Mutating a nanobody against a bacterial KTSC domain-containing protein

The target was a bacterial KTSC domain-containing protein: MRRKPVKSSVVRSIGYDPESKTMELEFSDGSLYEYYSVPAAIHRRLMEADSIGGFLNRFVVPGYKSRKI

The starting nanobody, numbered sequentially along its chain, was: QVQLVESGGGLVQAGGSLRLSCAASGNISSIFLVGWYRQTPGSQRELVATIVYAGDGEAGNTNYVDSVKGRFTISGDNAKNTVYLQMSSLKPEDTAVYYCNLARVDDYSPSYYDYWGQGTQVTVSS

The two are predicted to dock like this:
Amino acid sequence: MRRKPVKSSVVRSIGYDPESKTMELEFSDGSLYEYYSVPAAIHRRLMEADSIGGFLNRFVVPGYKSRKI
Amino acid sequence: QVQLVESGGGLVQAGGSLRLSCAASGNISSIFLVGWYRQTPGSQRELVATIVYAGDGEAGNTNYVDSVKGRFTISGDNAKNTVYLQMSSLKPEDTAVYYCNLARVDDYSPSYYDYWGQGTQVTVSS
């Protein structure tokens, strides 16, 4: 999955596949996570957020199942 | 702009059930998350369960911590702007103050906000 670099102290890059609804996050420590069943609207608002790390911690981390890869 | 009122807490014997309610009023966005958190004295607030509405007309996506899976169920009633936590097979370890959290994404800007209720006590006796 291709990831786009983002401006954040917590997240290095974010990728999204709308067909599988899978979002891939590379954290600043180099760890990589997949988030499942993420609607396109959630991904879009994450990429538009004032703070990507803040949005991630408030909506994505608590709201969607994930796996470290 | 958003106020949350929790209810449904109380004293129950181990193995029993309670249903917590979180009624929301005010200006709620199309994309929002409601979470139940719990806290015991001297500890940090712990996530229990969430339901996320993505503004796409679908049912909310639910997520649970492992310690409550199969025992607790989070659900919403959009007509009443209320989210419930059905707690079953309660254990003394579930004793805590339960807080409702609502996080919303502003419909017209990149801003997001969160709100907390005052909490409701759940006590599970052995």

All structures and changes in binding described here came from computation, not from experiment.

The first variant, P110S, increased predicted affinity over the starting nanobody. In the binder's CDR3 loop, proline had rested against target A49 and D50. Serine gave up A49 but stayed against D50 and hydrogen-bonded to it, suggesting that a small polar residue suited this target loop. Binder I31 also gained contact with target I42 and R45. This variant became the reference, the design on which further mutations were made and judged.

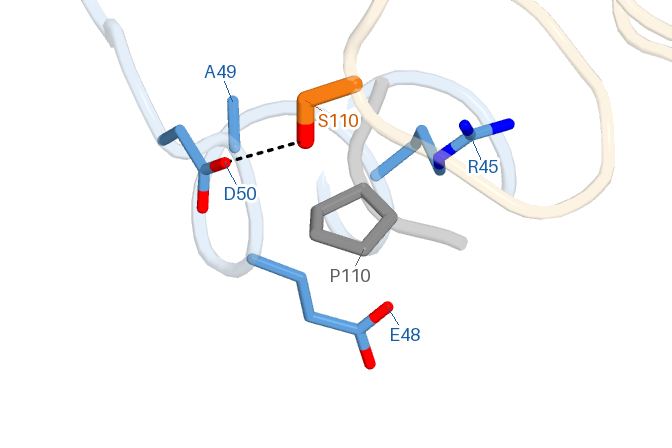
P110S beside target R45, E48, A49 and D50, with the old side chain gray, the new one orange and target residues blue. Only one of the repeated predictions is pictured each time, with dashes for its possible hydrogen bonds; only those that persist from model to model count as bonds in the text.

L33V + D56E gave a large predicted loss and was discarded. In CDR1, leucine had reached target F59 and P62, whereas the shorter valine reached only F59. In CDR2, aspartate had grazed target P39 and A41, and glutamate found no lasting partner. Reduced hydrophobic packing was a plausible cause, though neither mutation was tested alone.

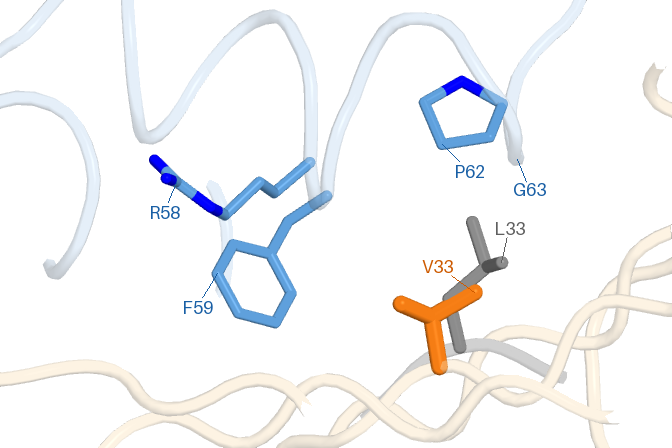
L33V with target R58, F59, P62 and G63.

With S109V, predicted binding was much weaker, so serine stayed. The backbone of this CDR3 residue had hydrogen-bonded to target R45, while valine made no consistent contact. Its branched side chain may have disfavored the loop shape that the bond required.

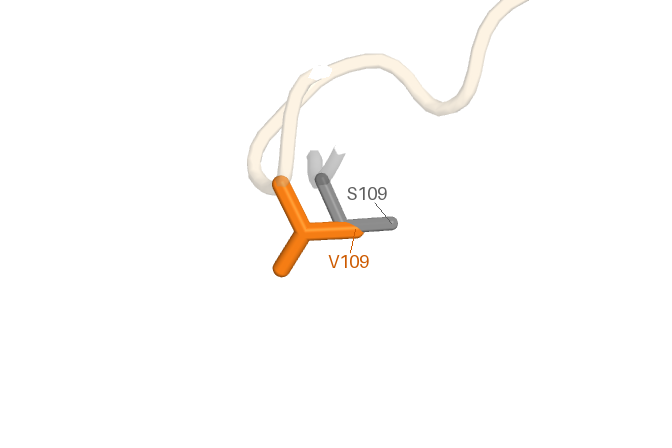
S109V, with no target residue near enough to be drawn.

T50I + D114E sharply decreased predicted affinity and was dropped. In CDR2, isoleucine still lay against target P62 but, lacking threonine's hydroxyl, lost the hydrogen bond to its backbone. In CDR3, glutamate preserved aspartate's salt bridge to target R58. This pointed toward T50I as the costly change, without isolating it.

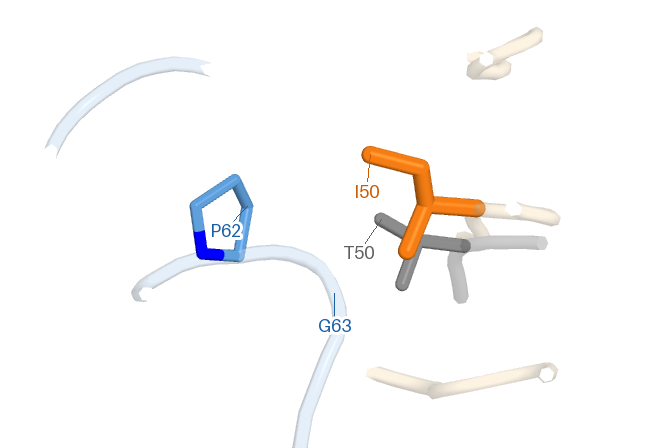
T50I next to target P62 and G63.

Y112R was predicted to diminish binding greatly and was not kept. The CDR3 tyrosine had nestled against target G54, F55, R58 and F59 and hydrogen-bonded to the backbone of target S51. The variant could not be placed reliably, so its contacts were unknown. A flexible cation probably made a poor substitute for a ring beside two phenylalanines and an arginine.

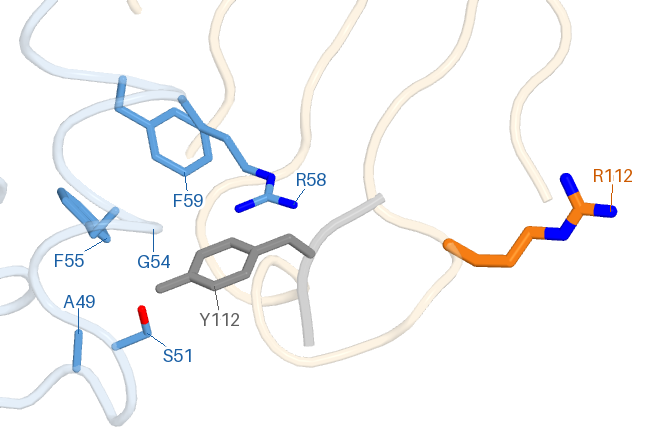
Y112R laid onto the earlier design's pose, with target A49, S51, G54, F55, R58 and F59.

V52I brought a predicted gain. Valine in CDR2 had touched target G63 and Y64, and isoleucine kept both while extending to F59. The extra carbon seemed to fill space against this aromatic surface, although some contacts elsewhere were lost. The reference now carried P110S + V52I.

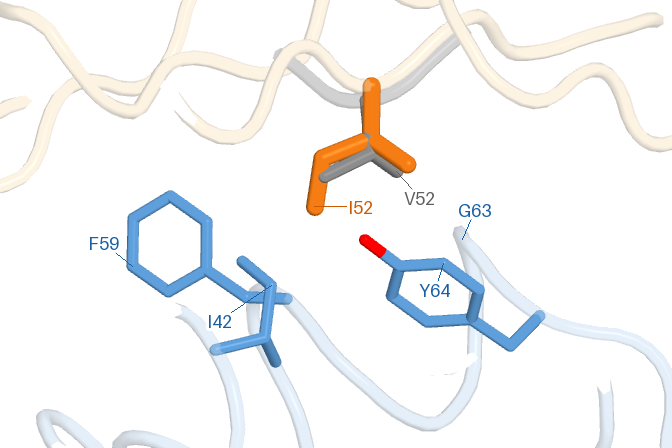
V52I among target I42, F59, G63 and Y64.

R104Q left predicted affinity essentially unchanged, and the reference stood. Arginine and glutamine alike only brushed target F59, consistent with a minor role for this CDR3 side chain.

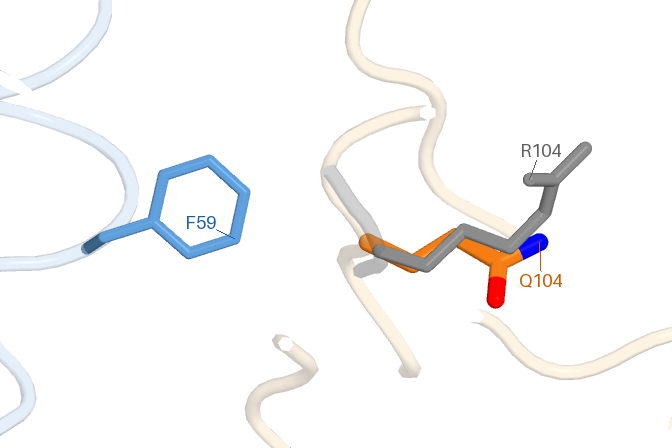
R104Q near target F59.

E58D + R104Q likewise made little difference to predicted binding and was not adopted. Neither acidic residue at binder position 58, in CDR2, engaged the target consistently, and binder Q104 again only skimmed target F59.

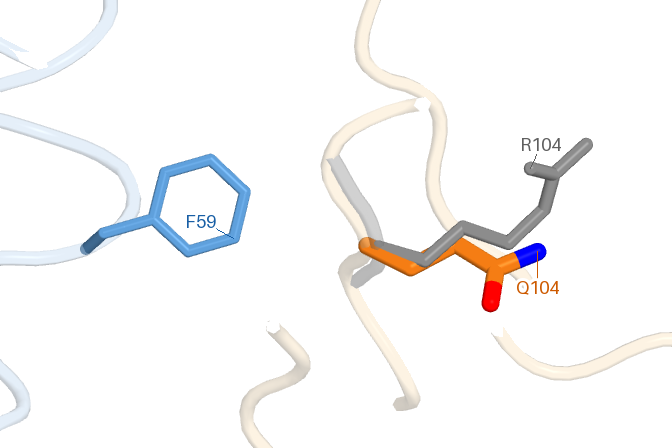
R104Q from the paired variant, with target F59.

D106Y produced a predicted loss and was set aside. The CDR3 aspartate had formed a hydrogen bond through its backbone to target R45, which tyrosine scarcely contacted. Removing a negative charge near that arginine, or adding a bulky ring, may have been unfavorable.

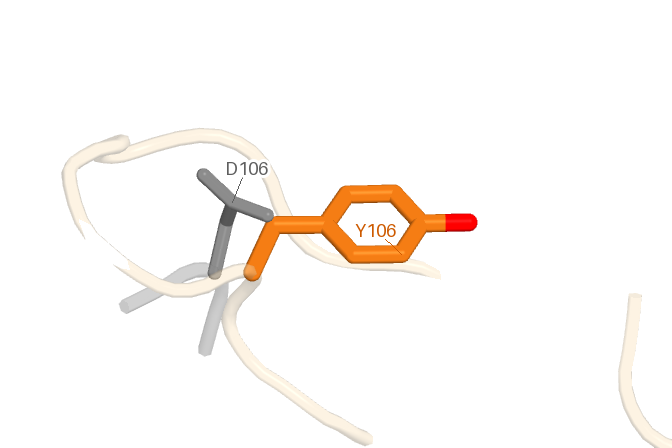
D106Y, with no target residue within drawing range.

For N101Y + D107Y, both in CDR3, predicted affinity decreased, leaving the reference in place. Binder N101 had hydrogen-bonded to target R58, which its replacement merely grazed. Binder position 107 stayed at the fringe of target R45. The lost bond may have mattered, but the two mutations' effects could not be separated.

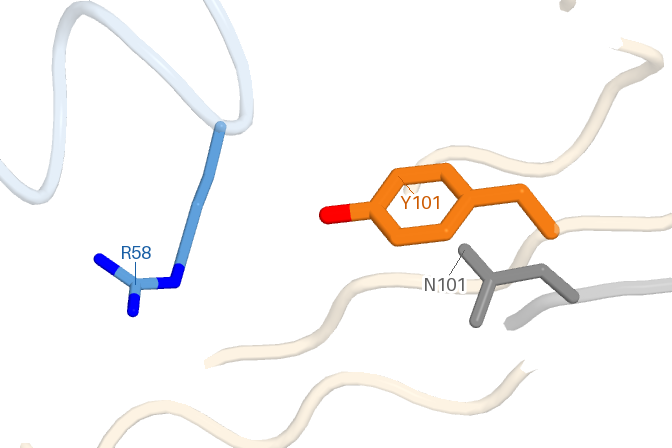
N101Y beside target R58.

E58D alone had no appreciable effect on predicted affinity and was not retained. As before, this CDR2 position had no regular target partner with either side chain.

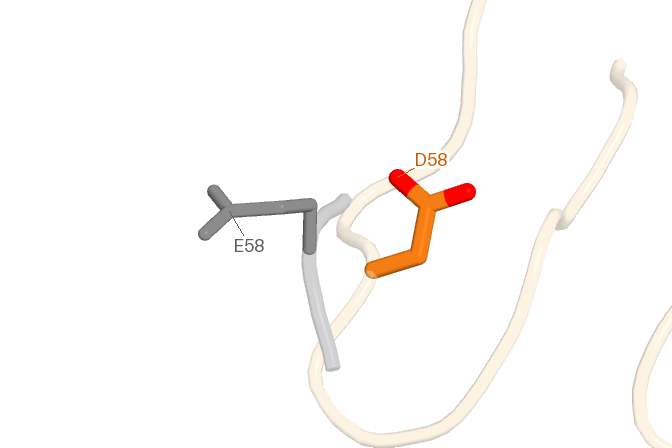
E58D, with no target residue close enough to show.

After D114T, predicted binding was about as strong as before, and the reference was kept. The CDR3 aspartate had leaned on target R58 and formed a salt bridge with it, while threonine offered a hydrogen bond instead. The charge pair thus appeared dispensable, as salt bridges exposed to water often are.

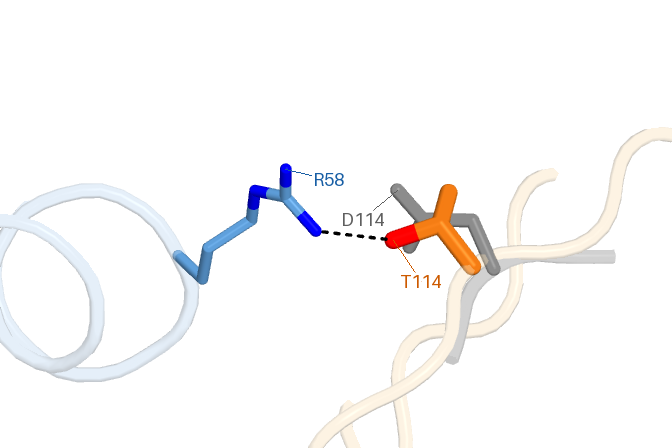
D114T alongside target R58.

Y112F was roughly neutral for predicted binding, so tyrosine remained. Phenylalanine lost contact with target R58 but still covered G54, F55 and F59. Set against Y112R, this suggested that the aromatic ring mattered and the hydroxyl added little.

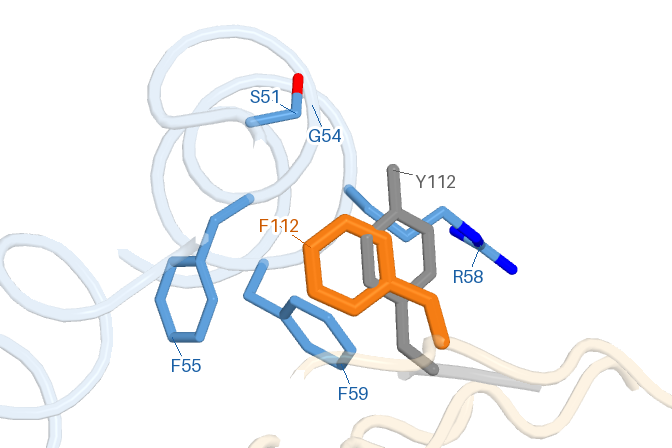
Y112F amid target S51, G54, F55, R58 and F59.

I31Q caused a steep decrease in predicted affinity and was rejected. The CDR1 isoleucine had sat against target I42 and R45. No dependable arrangement emerged for the variant, but a polar amide was probably a poor match for target I42 and the hydrocarbon stem of R45.

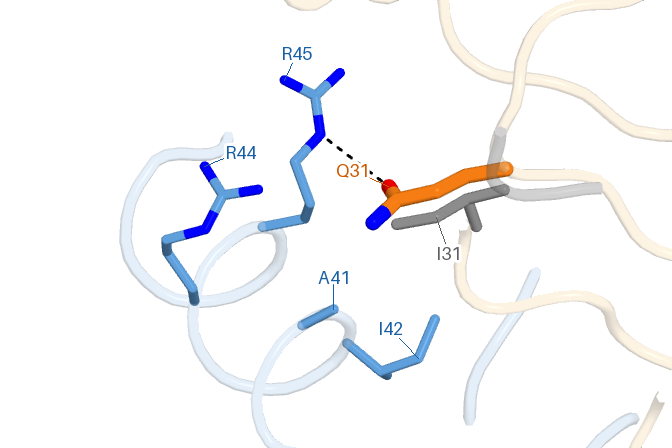
I31Q with target A41, I42, R44 and R45.

I52Q made predicted binding far weaker, and isoleucine was retained. Isoleucine had spanned target F59, G63 and Y64, whereas glutamine packed only against Y64 and hydrogen-bonded to the F59 backbone. Binder T62 also lost its backbone hydrogen bond to target K65. The new bond apparently could not repay the lost packing and the cost of taking an amide out of water.

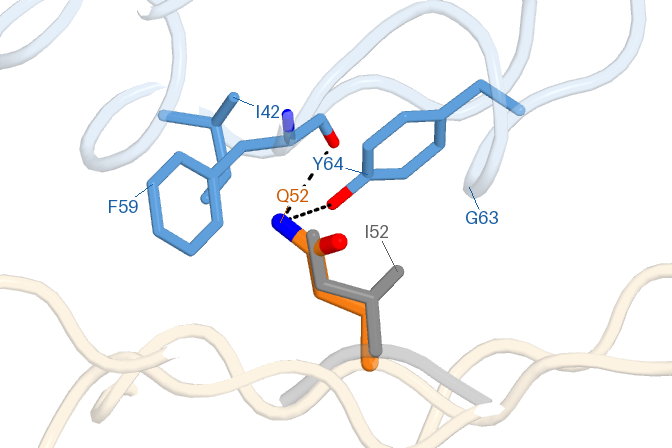
I52Q facing target I42, F59, G63 and Y64.

D106F + Y112F was predicted to diminish binding and went no further. Binder F106 kept the backbone hydrogen bond to target R45, and binder F112 kept tyrosine's packing partners, so these contacts did not explain the loss. Because Y112F alone had been neutral, D106F was the likelier cause. Both aromatic replacements of binder D106 had fared worse, with or without the backbone bond, hinting that aspartate's charge or small size mattered.

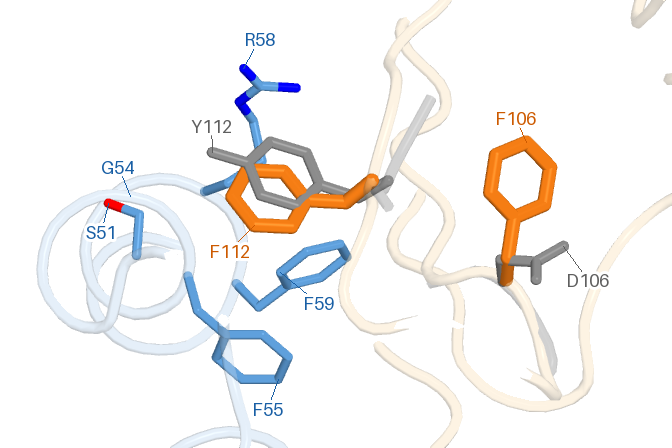
D106F + Y112F, with target S51, G54, F55, R58 and F59.

R104Q + D114R was predicted to boost binding and became the reference. Binder Q104 remained marginal to target F59, while binder R114 lost aspartate's salt bridge and hardly met target R58. Since R104Q alone had been neutral, D114R was implicated, at least in this pairing. Nearby packing shifted: binder I31 gained target F59, binder V105 traded target F55 for R45, and binder A103 left target R58 and F59. These contacts offered no clear explanation for the gain.

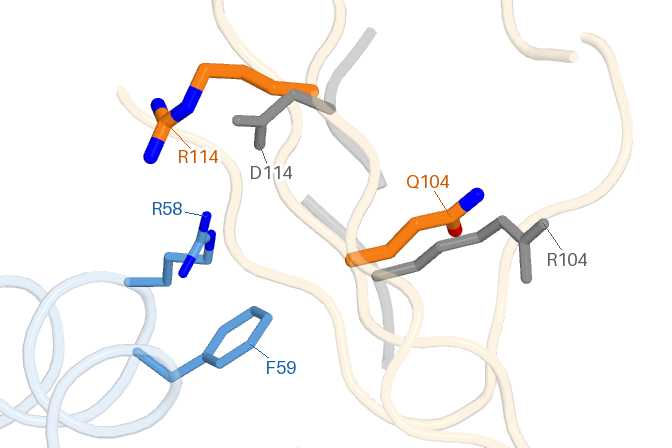
R104Q + D114R near target R58 and F59.

The best design overall carried P110S + V52I + R104Q + D114R. Its predicted binding was far stronger than the starting nanobody's, and its interface was modelled with confidence.

Its sequence was: QVQLVESGGGLVQAGGSLRLSCAASGNISSIFLVGWYRQTPGSQRELVATIIYAGDGEAGNTNYVDSVKGRFTISGDNAKNTVYLQMSSLKPEDTAVYYCNLAQVDDYSSSYYRYWGQGTQVTVSS

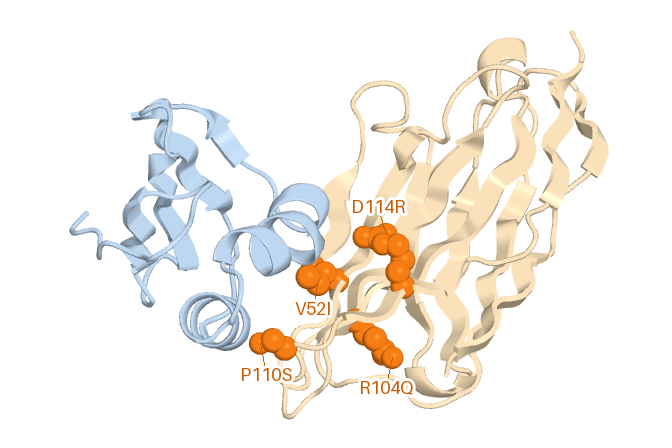
The whole final complex, with the target pale blue, the binder pale orange and side chains that differ from the start as orange spheres.

Against this target, the predictions favored hydrophobic side chains gathered around target F59. Binder I31 also covered target I42 and R45, binder L33 reached target P62, and binder I52 lay over target G63 and Y64. Binder V105 joined this cluster, as did an aromatic ring at binder position 112, either tyrosine or phenylalanine, beside target F55.

Around that core, the predictions favored keeping hydrogen bonds: from binder T50, N61 and N63 to the target backbone at P62 and G63, from the backbones of binder D106 and S109 to target R45, and from a serine at binder position 110 to target D50. Binder positions 58 and 104 tolerated the substitutions tried, and position 114 needed no salt bridge, with arginine favored there alongside Q104.

The predictions argued against glutamine at binder positions 31 and 52, arginine at 112, valine at 109 and aromatic rings at 106. Less certainly, since the evidence came from paired mutations, they also discouraged shortening binder L33 or removing the hydrogen bonds of binder T50 and N101.